The target is a DUF4160 domain-containing protein from Geothrix.

Target sequence: MTPTPHREGPFRFFFYSHEPREPPHVHIERDDAIAKIWLHDGAIADAGGLTPRDLQRVVAIVMTHRDSFIEAWHEHFGEP

Starting binder: MSEKERKENMAENFAMASIDEYGLGEEKERIMEEFRKIVDENFDMPNEELYEKMTEVIEEIAKEKES

The predicted pose of the binder on its target:
Amino acid sequence: MTPTPHREGPFRFFFYSHEPREPPHVHIERDDAIAKIWLHDGAIADAGGLTPRDLQRVVAIVMTHRDSFIEAWHEHFGEP
Amino acid sequence: MSEKERKENMAENFAMASIDEYGLGEEKERIMEEFRKIVDENFDMPNEELYEKMTEVIEEIAKEKES
Repeated sequence: MTPTPHREGPFRFFFYSHEPREPPHVHIERDDAIAKIWLHDGAIADAGGLTPRDLQRVVAIVMTHRDSFIEAWHEHFGEP
Repeated sequence: MSEKERKENMAENFAMASIDEYGLGEEKERIMEEFRKIVDENFDMPNEELYEKMTEVIEEIAKEKES
């Protein structure tokens, strides 16, 4: 089961259930579109199907909730 | 990693995603240079405003390629 840490407008923000060997990041889904964003700096790691303006919105949402997403990442993947 | 490197990485990743969405691979070097200038010239600007400026540039380039 993939936890869903946040929903905002048409965007669903979530983590996959398995711990990747990667720094904290969040996945975003909208219809057929996807993005992957590193939580440390809001850098886009991957994206498909999103316009530049949708990407702006997504990054802004991620950075607004950055501390919360990082806390949720550590709770989900077991870092004390 | 310095804040400068972090902002440069943000600009690069935004550029790559936008280039892919608009199919502007042939303009990659130009877009990367323009985005780097935006970050350098507006270093203290909030990231959200930087993304707005970068979007304006990429949309203008996309319109040029339509003509």

All structures and binding changes here are computational predictions, not measurements.

## Candidate 1

The binder's M10, on helix 1, rests against target A43, and its I58, on helix 3, against target P52. What does M10->W + I58->V do?

Result: It is predicted to diminish binding. The model finds no reliable placement for the binder. Tryptophan may crowd A43, or valine may fall short of P52.

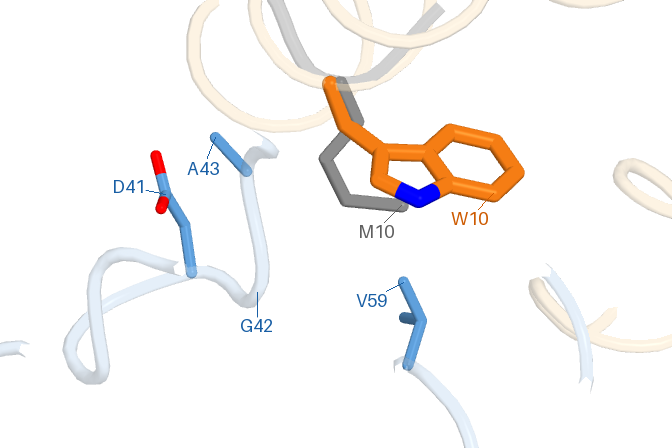
M10->W overlaid on the earlier pose near target A43 and V59, with the old side chain gray, the new orange and target residues blue. Dashes in these pictures mark polar contacts in a single prediction; the text follows the consensus of the predictions, so the two can differ.

## Candidate 2

On helix 3, binder Y51 touches target Q56 and V59, while binder E52 also meets Q56. How does Y51->F + E52->W fare?

Result: It is inferior by the score, with no dependable pose. Either the lost hydroxyl or the added bulk could be responsible.

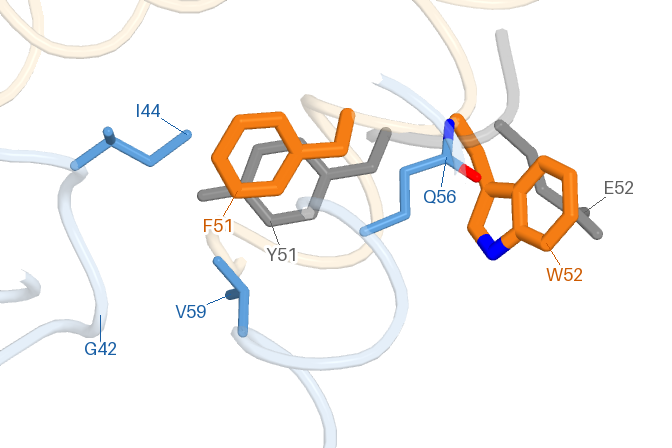
Y51->F + E52->W beside target I44, Q56 and V59.

## Candidate 3

What if Y51->E alone replaces the ring lying against target Q56 and V59?

Result: Predicted binding diminishes, and the docking is uncertain. A carboxylate is probably a poor substitute for an aromatic ring beside nonpolar V59.

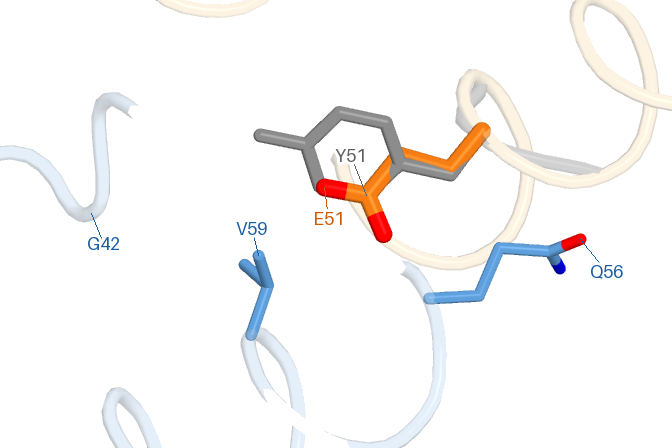
Y51->E on the earlier pose, near target Q56 and V59.

## Candidate 4

Along binder helix 1, R6 grazes target D41, S18 touches target P52, and E21 lies along target G49, L50 and T51, hydrogen-bonding to the G49 backbone. What follows from R6->L + S18->E + E21->T?

Result: The candidate is inferior by the score. No clear pose emerges, though threonine may be too short to keep the backbone bond.

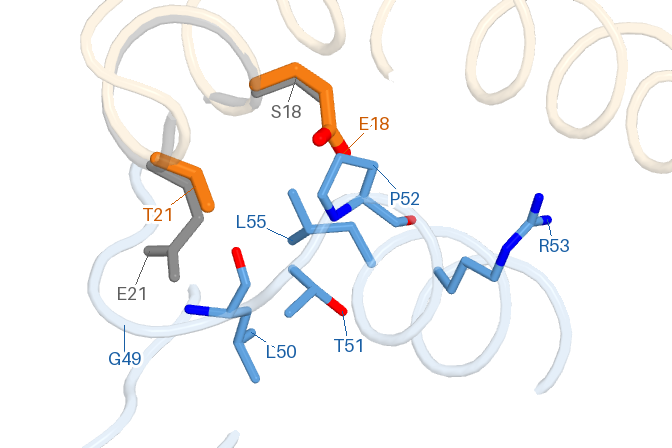
S18->E + E21->T on the earlier pose, along target G49 to R53.

## Candidate 5

Binder M10 touches target A43, and binder E52 touches target Q56. What happens when M10->A + E52->D shortens both?

Result: The pair is predicted to boost binding greatly, and this becomes the current lead. Both positions keep their partners, while binder A17 gains contact with target A47 and binder T55 hydrogen-bonds to the target's P52 backbone. Smaller side chains may let the helices settle closer, but neither mutation can be credited alone.

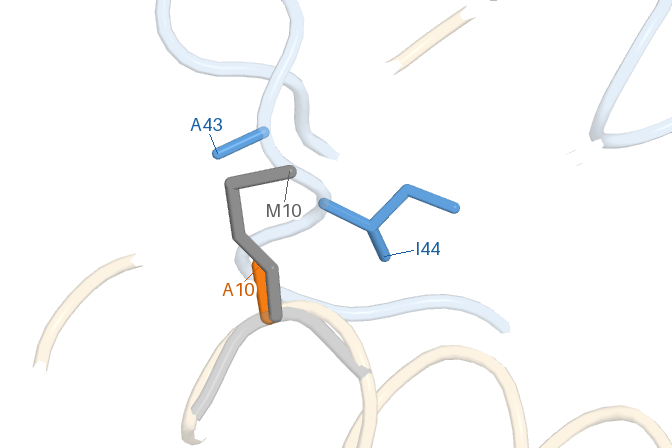
M10->A near target A43 and I44, with the old binder laid onto the new pose.

## Candidate 6

Binder T55 bonds to the backbone of target P52 and sits against target P52 and R53. How does T55->D compare with the current lead?

Result: It is far inferior by the score and cannot be placed reliably. Despite the nearby arginine, aspartate may fail because it lacks threonine's hydrogen-bond donor and methyl group.

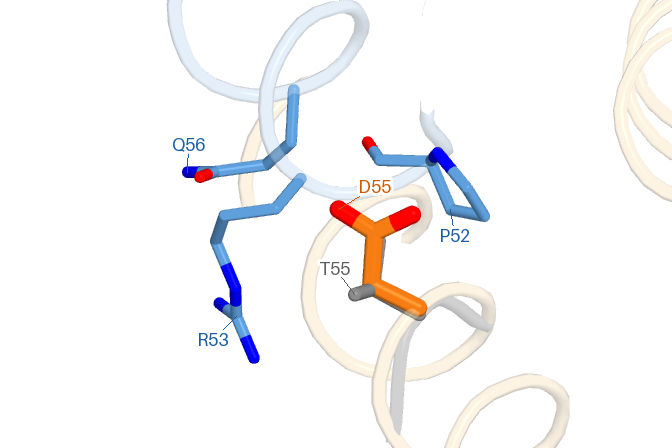
T55->D on the earlier pose, near target P52, R53 and Q56.

## Candidate 7

On helix 3, binder D52 meets target Q56, binder I58 meets target P52, and binder E59 forms a salt bridge with target R53. What about D52->K + I58->H + E59->I?

Result: Predicted binding diminishes sharply, leaving no trustworthy pose. Isoleucine cannot form the salt bridge, and a more positive helix may suit R53 poorly.

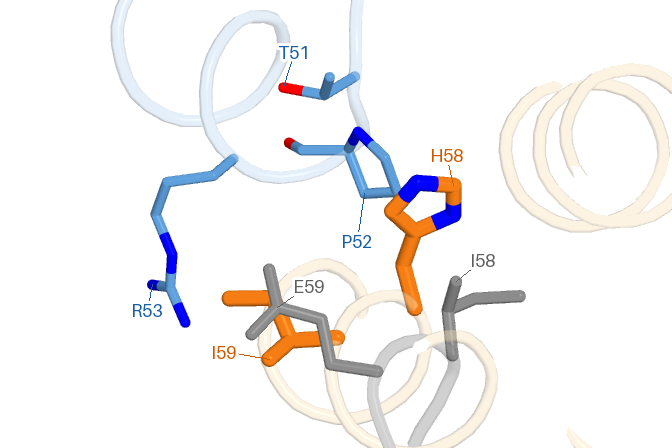
I58->H + E59->I on the earlier pose, near target P52 and R53.

## Candidate 8

Binder Y51 now hydrogen-bonds to the target's I44 backbone and nestles among target I44, Q56 and V59. What does Y51->W do there?

Result: It is far inferior by the score, and its placement is unresolved. Aromatic character seems insufficient, since the larger indole probably matches neither tyrosine's fit nor its hydroxyl bond.

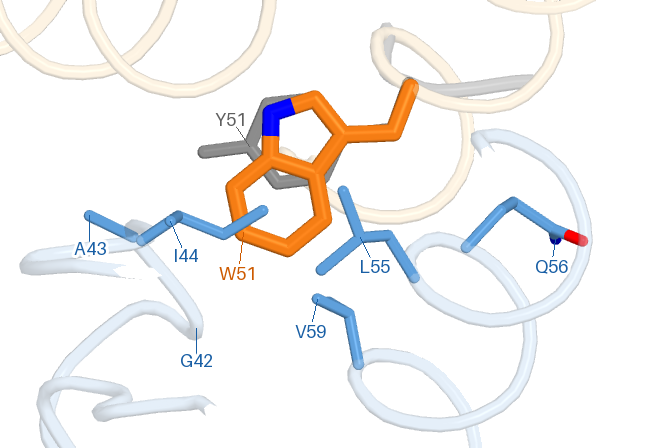
Y51->W on the earlier pose, among target I44, Q56 and V59.

## Candidate 9

Binder S18 touches target P52, and binder D52 touches target Q56. Where does S18->H + D52->G land?

Result: It is predicted to diminish binding. Histidine keeps the P52 contact, but glycine hardly reaches Q56. Binder Y51 also loses Q56, and binder E21 loses target L50. Looser packing around Q56 may explain the decline.

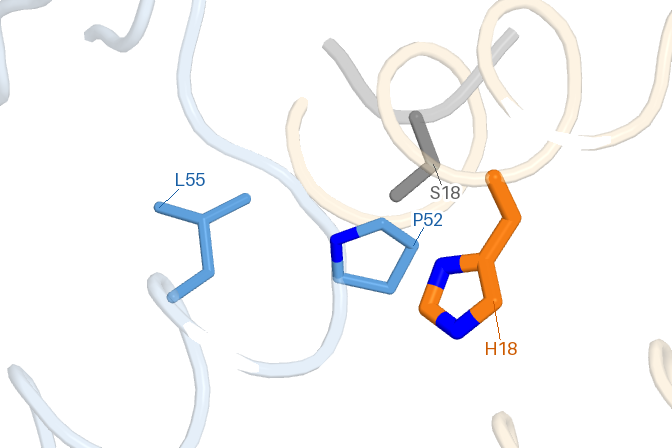
S18->H beside target P52 and L55.

## Candidate 10

Binder A17 touches target A47, binder N47 bonds to the target's D41 backbone, and binder E48 rests on target M63. What comes of A17->Q + N47->F + E48->D?

Result: It is far inferior by the score. The glutamine adds contact with target L55 and bonds to the backbone of target G49 and L50. The phenylalanine covers target D41 to A43 without the old bond, and the aspartate has no steady partner. Binder T55 gains target Q56 but loses its bond to target P52, while binder I58 and Y22 lose target P52 and T51, respectively. The losses apparently outweigh the new bonds.

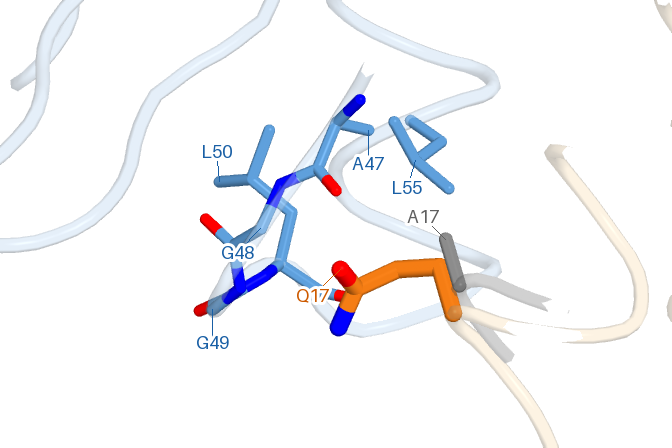
A17->Q among target A47, G49, L50 and L55.

## Candidate 11

Binder N13 bonds to the backbone of target I44 and A45, binder F14 lies against target I44, P52 and L55, and binder Y51 also bonds to I44. How does N13->E + F14->G + Y51->W fare?

Result: Predicted binding diminishes steeply, with no credible pose. Glycine removes a large hydrophobic surface, but the tryptophan is damaging alone, so the other mutations' costs are unknown.

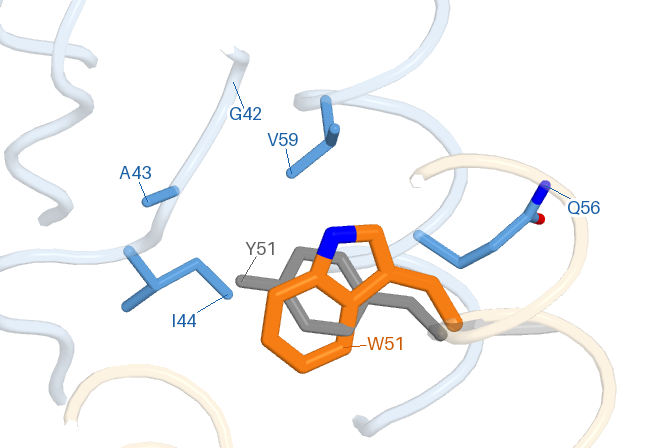
Y51->W on the earlier pose, near target A43, I44 and V59.

## Candidate 12

Binder A10 touches target A43, binder S18 target P52, and binder Y51 target I44, Q56 and V59. What does A10->E + S18->R + Y51->W give?

Result: The candidate is far inferior by the score and has no settled pose. Glutamate may fit badly against A43, though the tryptophan could account for the outcome.

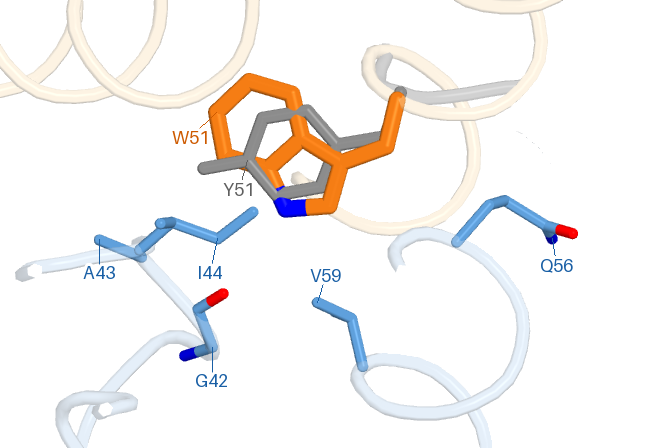
Y51->W on the earlier pose, beside target I44 and Q56.

## Candidate 13

Suppose valine replaces both binder S18, beside target P52, and binder Y51, beside target I44, Q56 and V59. How does S18->V + Y51->V compare?

Result: It is predicted to diminish binding greatly, and the docking is unclear. Valine is hydrophobic but lacks tyrosine's reach and hydroxyl, and its branching may also unsettle either helix.

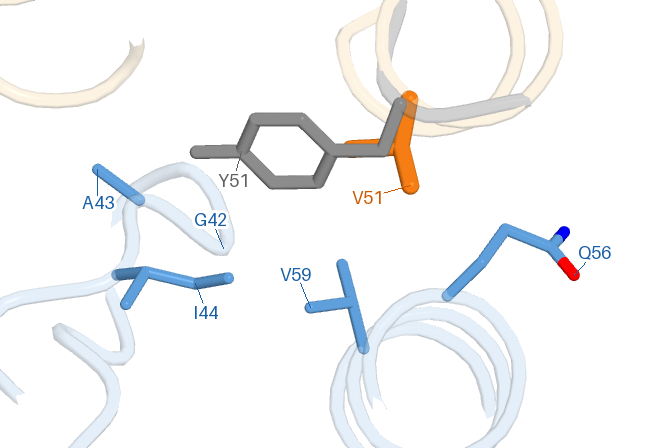
Y51->V on the earlier pose, near target I44, Q56 and V59.

## Candidate 14

Binder A17 sits against target A47, while binder Y51 bonds to target I44. What if A17->Y + Y51->V moves the tyrosine between helices?

Result: This is far inferior by the score, without a reliable pose. The new ring evidently does not compensate for the old one, though its own effect is not isolated.

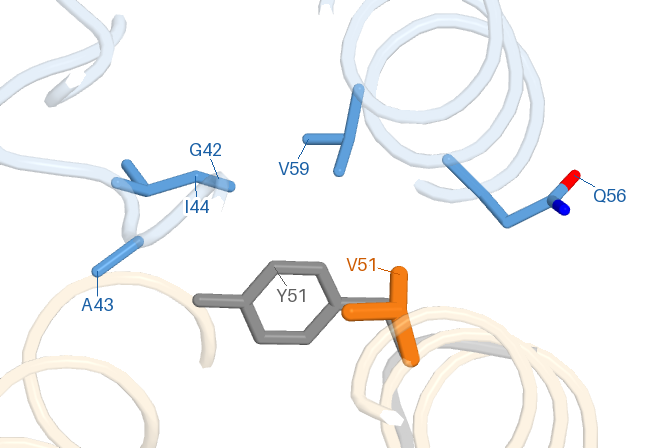
Y51->V on the earlier pose, beside target A43, I44 and V59.

## Candidate 15

Binder F14, S18 and T55 all touch target P52, the threonine also bonding to its backbone. What is the effect of F14->Y + S18->K + T55->E?

Result: Modelled binding diminishes sharply, and no convincing complex forms. A new hydroxyl and two charges may be too polar around the proline, and glutamate, like aspartate earlier, removes threonine's donor.

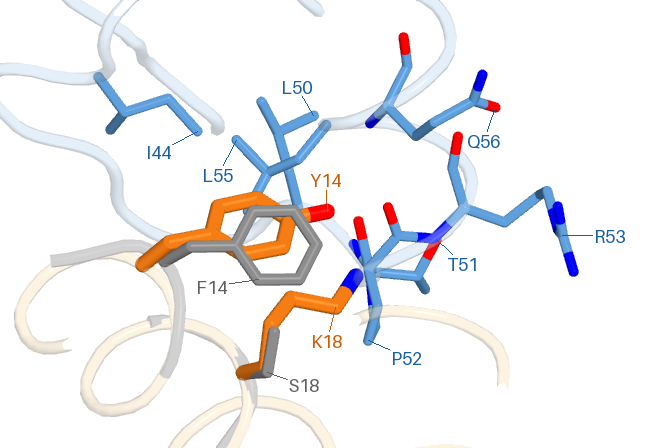
F14->Y + S18->K on the earlier pose, near target I44, P52 and L55.

## Candidate 16

Binder E48, early in helix 3, leans on target M63. What does E48->I change?

Result: It is predicted to boost binding greatly and joins M10->A + E52->D in the current lead. Isoleucine settles against target V59 and A60, a nonpolar patch that likely suits it better than a charged group. Binder R6, A10 and F14 gain target W38, I44 and Q56, respectively, while binder A17 leaves target A47 and binder E21 leaves target G49 and L50.

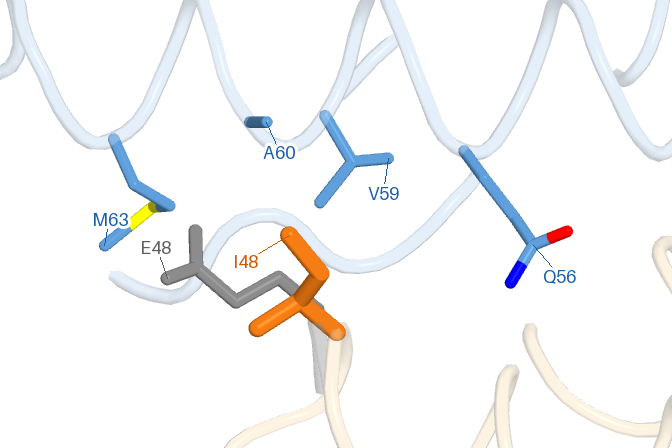
E48->I beside target V59, A60 and M63.

## Candidate 17

Binder S18 now only brushes target P52, and binder V57 and E66 have no steady target contact. How does S18->Q + V57->A + E66->A fare?

Result: It is superior by the score and becomes the current lead. The glutamine and binder A17 both rest against P52, while binder E21 loses target T51. Glutamine's reach may help, or the two new alanines, still off the interface, may stabilize helix 3. These effects cannot be separated.

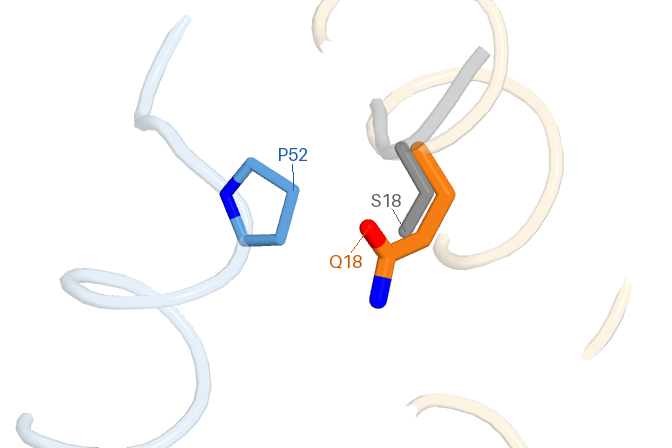
S18->Q beside target P52.

## Candidate 18

Binder N9 skims target I44 and A45, and binder E21 touches target P52. What does N9->I + E21->I bring?

Result: Predicted binding diminishes greatly. Binder I9 only grazes I44, and binder I21 shifts to target G49 and L50. Binder A17 trades P52 for target A47, and binder Y22 and T55 gain P52, but binder F14 and Y51 both lose target Q56. The added hydrophobic contact may draw these central rings out of position.

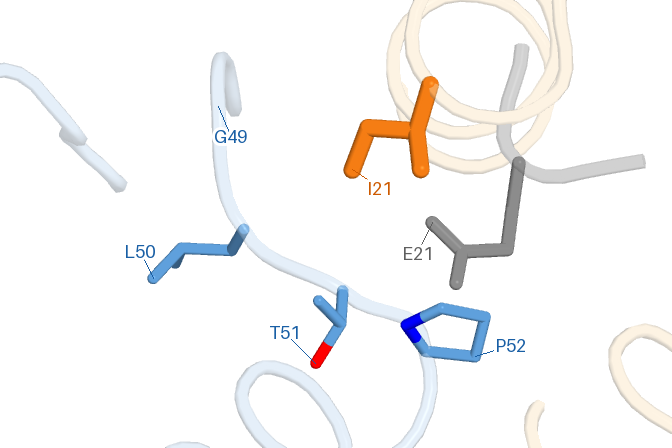
E21->I beside target G49, L50 and P52.

## What the target wants

The best design is candidate 17, far superior to the start by the score and carrying M10->A + S18->Q + E48->I + E52->D + V57->A + E66->A.

Final binder: MSEKERKENAAENFAMAQIDEYGLGEEKERIMEEFRKIVDENFDMPNIELYDKMTEAIEEIAKEKAS

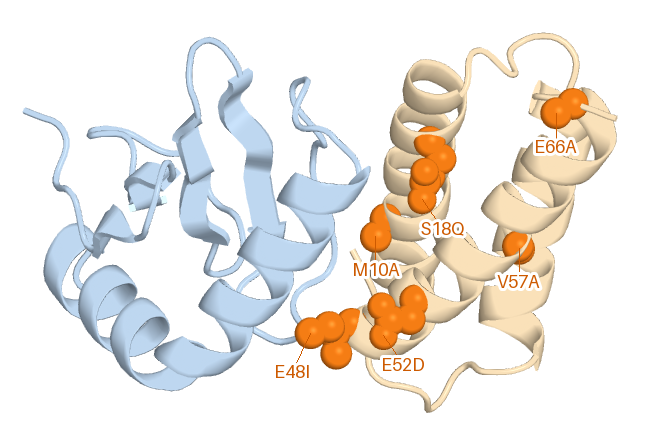
The final complex, with the target pale blue, the binder pale orange and side chains that differ from the start as orange spheres.

The predictions favor a binder centered on two rings, with F14 against target I44, P52, L55 and Q56, and Y51 against target I44, Q56 and V59, also bonding to the I44 backbone. Beside them, a hydrophobic side chain at binder position 48 covers target V59 and A60, and isoleucine there is the only gain traced to a single mutation. A small residue at binder position 10 and glutamine at 18 also fit, although both arrive with other mutations.

Polar binder residues surround this center. N13 bonds to the backbone of target I44 and A45, and N47 to that of target D41. R6 forms a salt bridge with target D41, while D52 and T55 hydrogen-bond to target Q56.

The predictions disfavor every tested replacement of binder Y51, acidic residues at binder position 55 and, less certainly, large side chains at 10. They also warn against adding contacts at the edge, near target G49 and L50, at the expense of those on target P52 or Q56.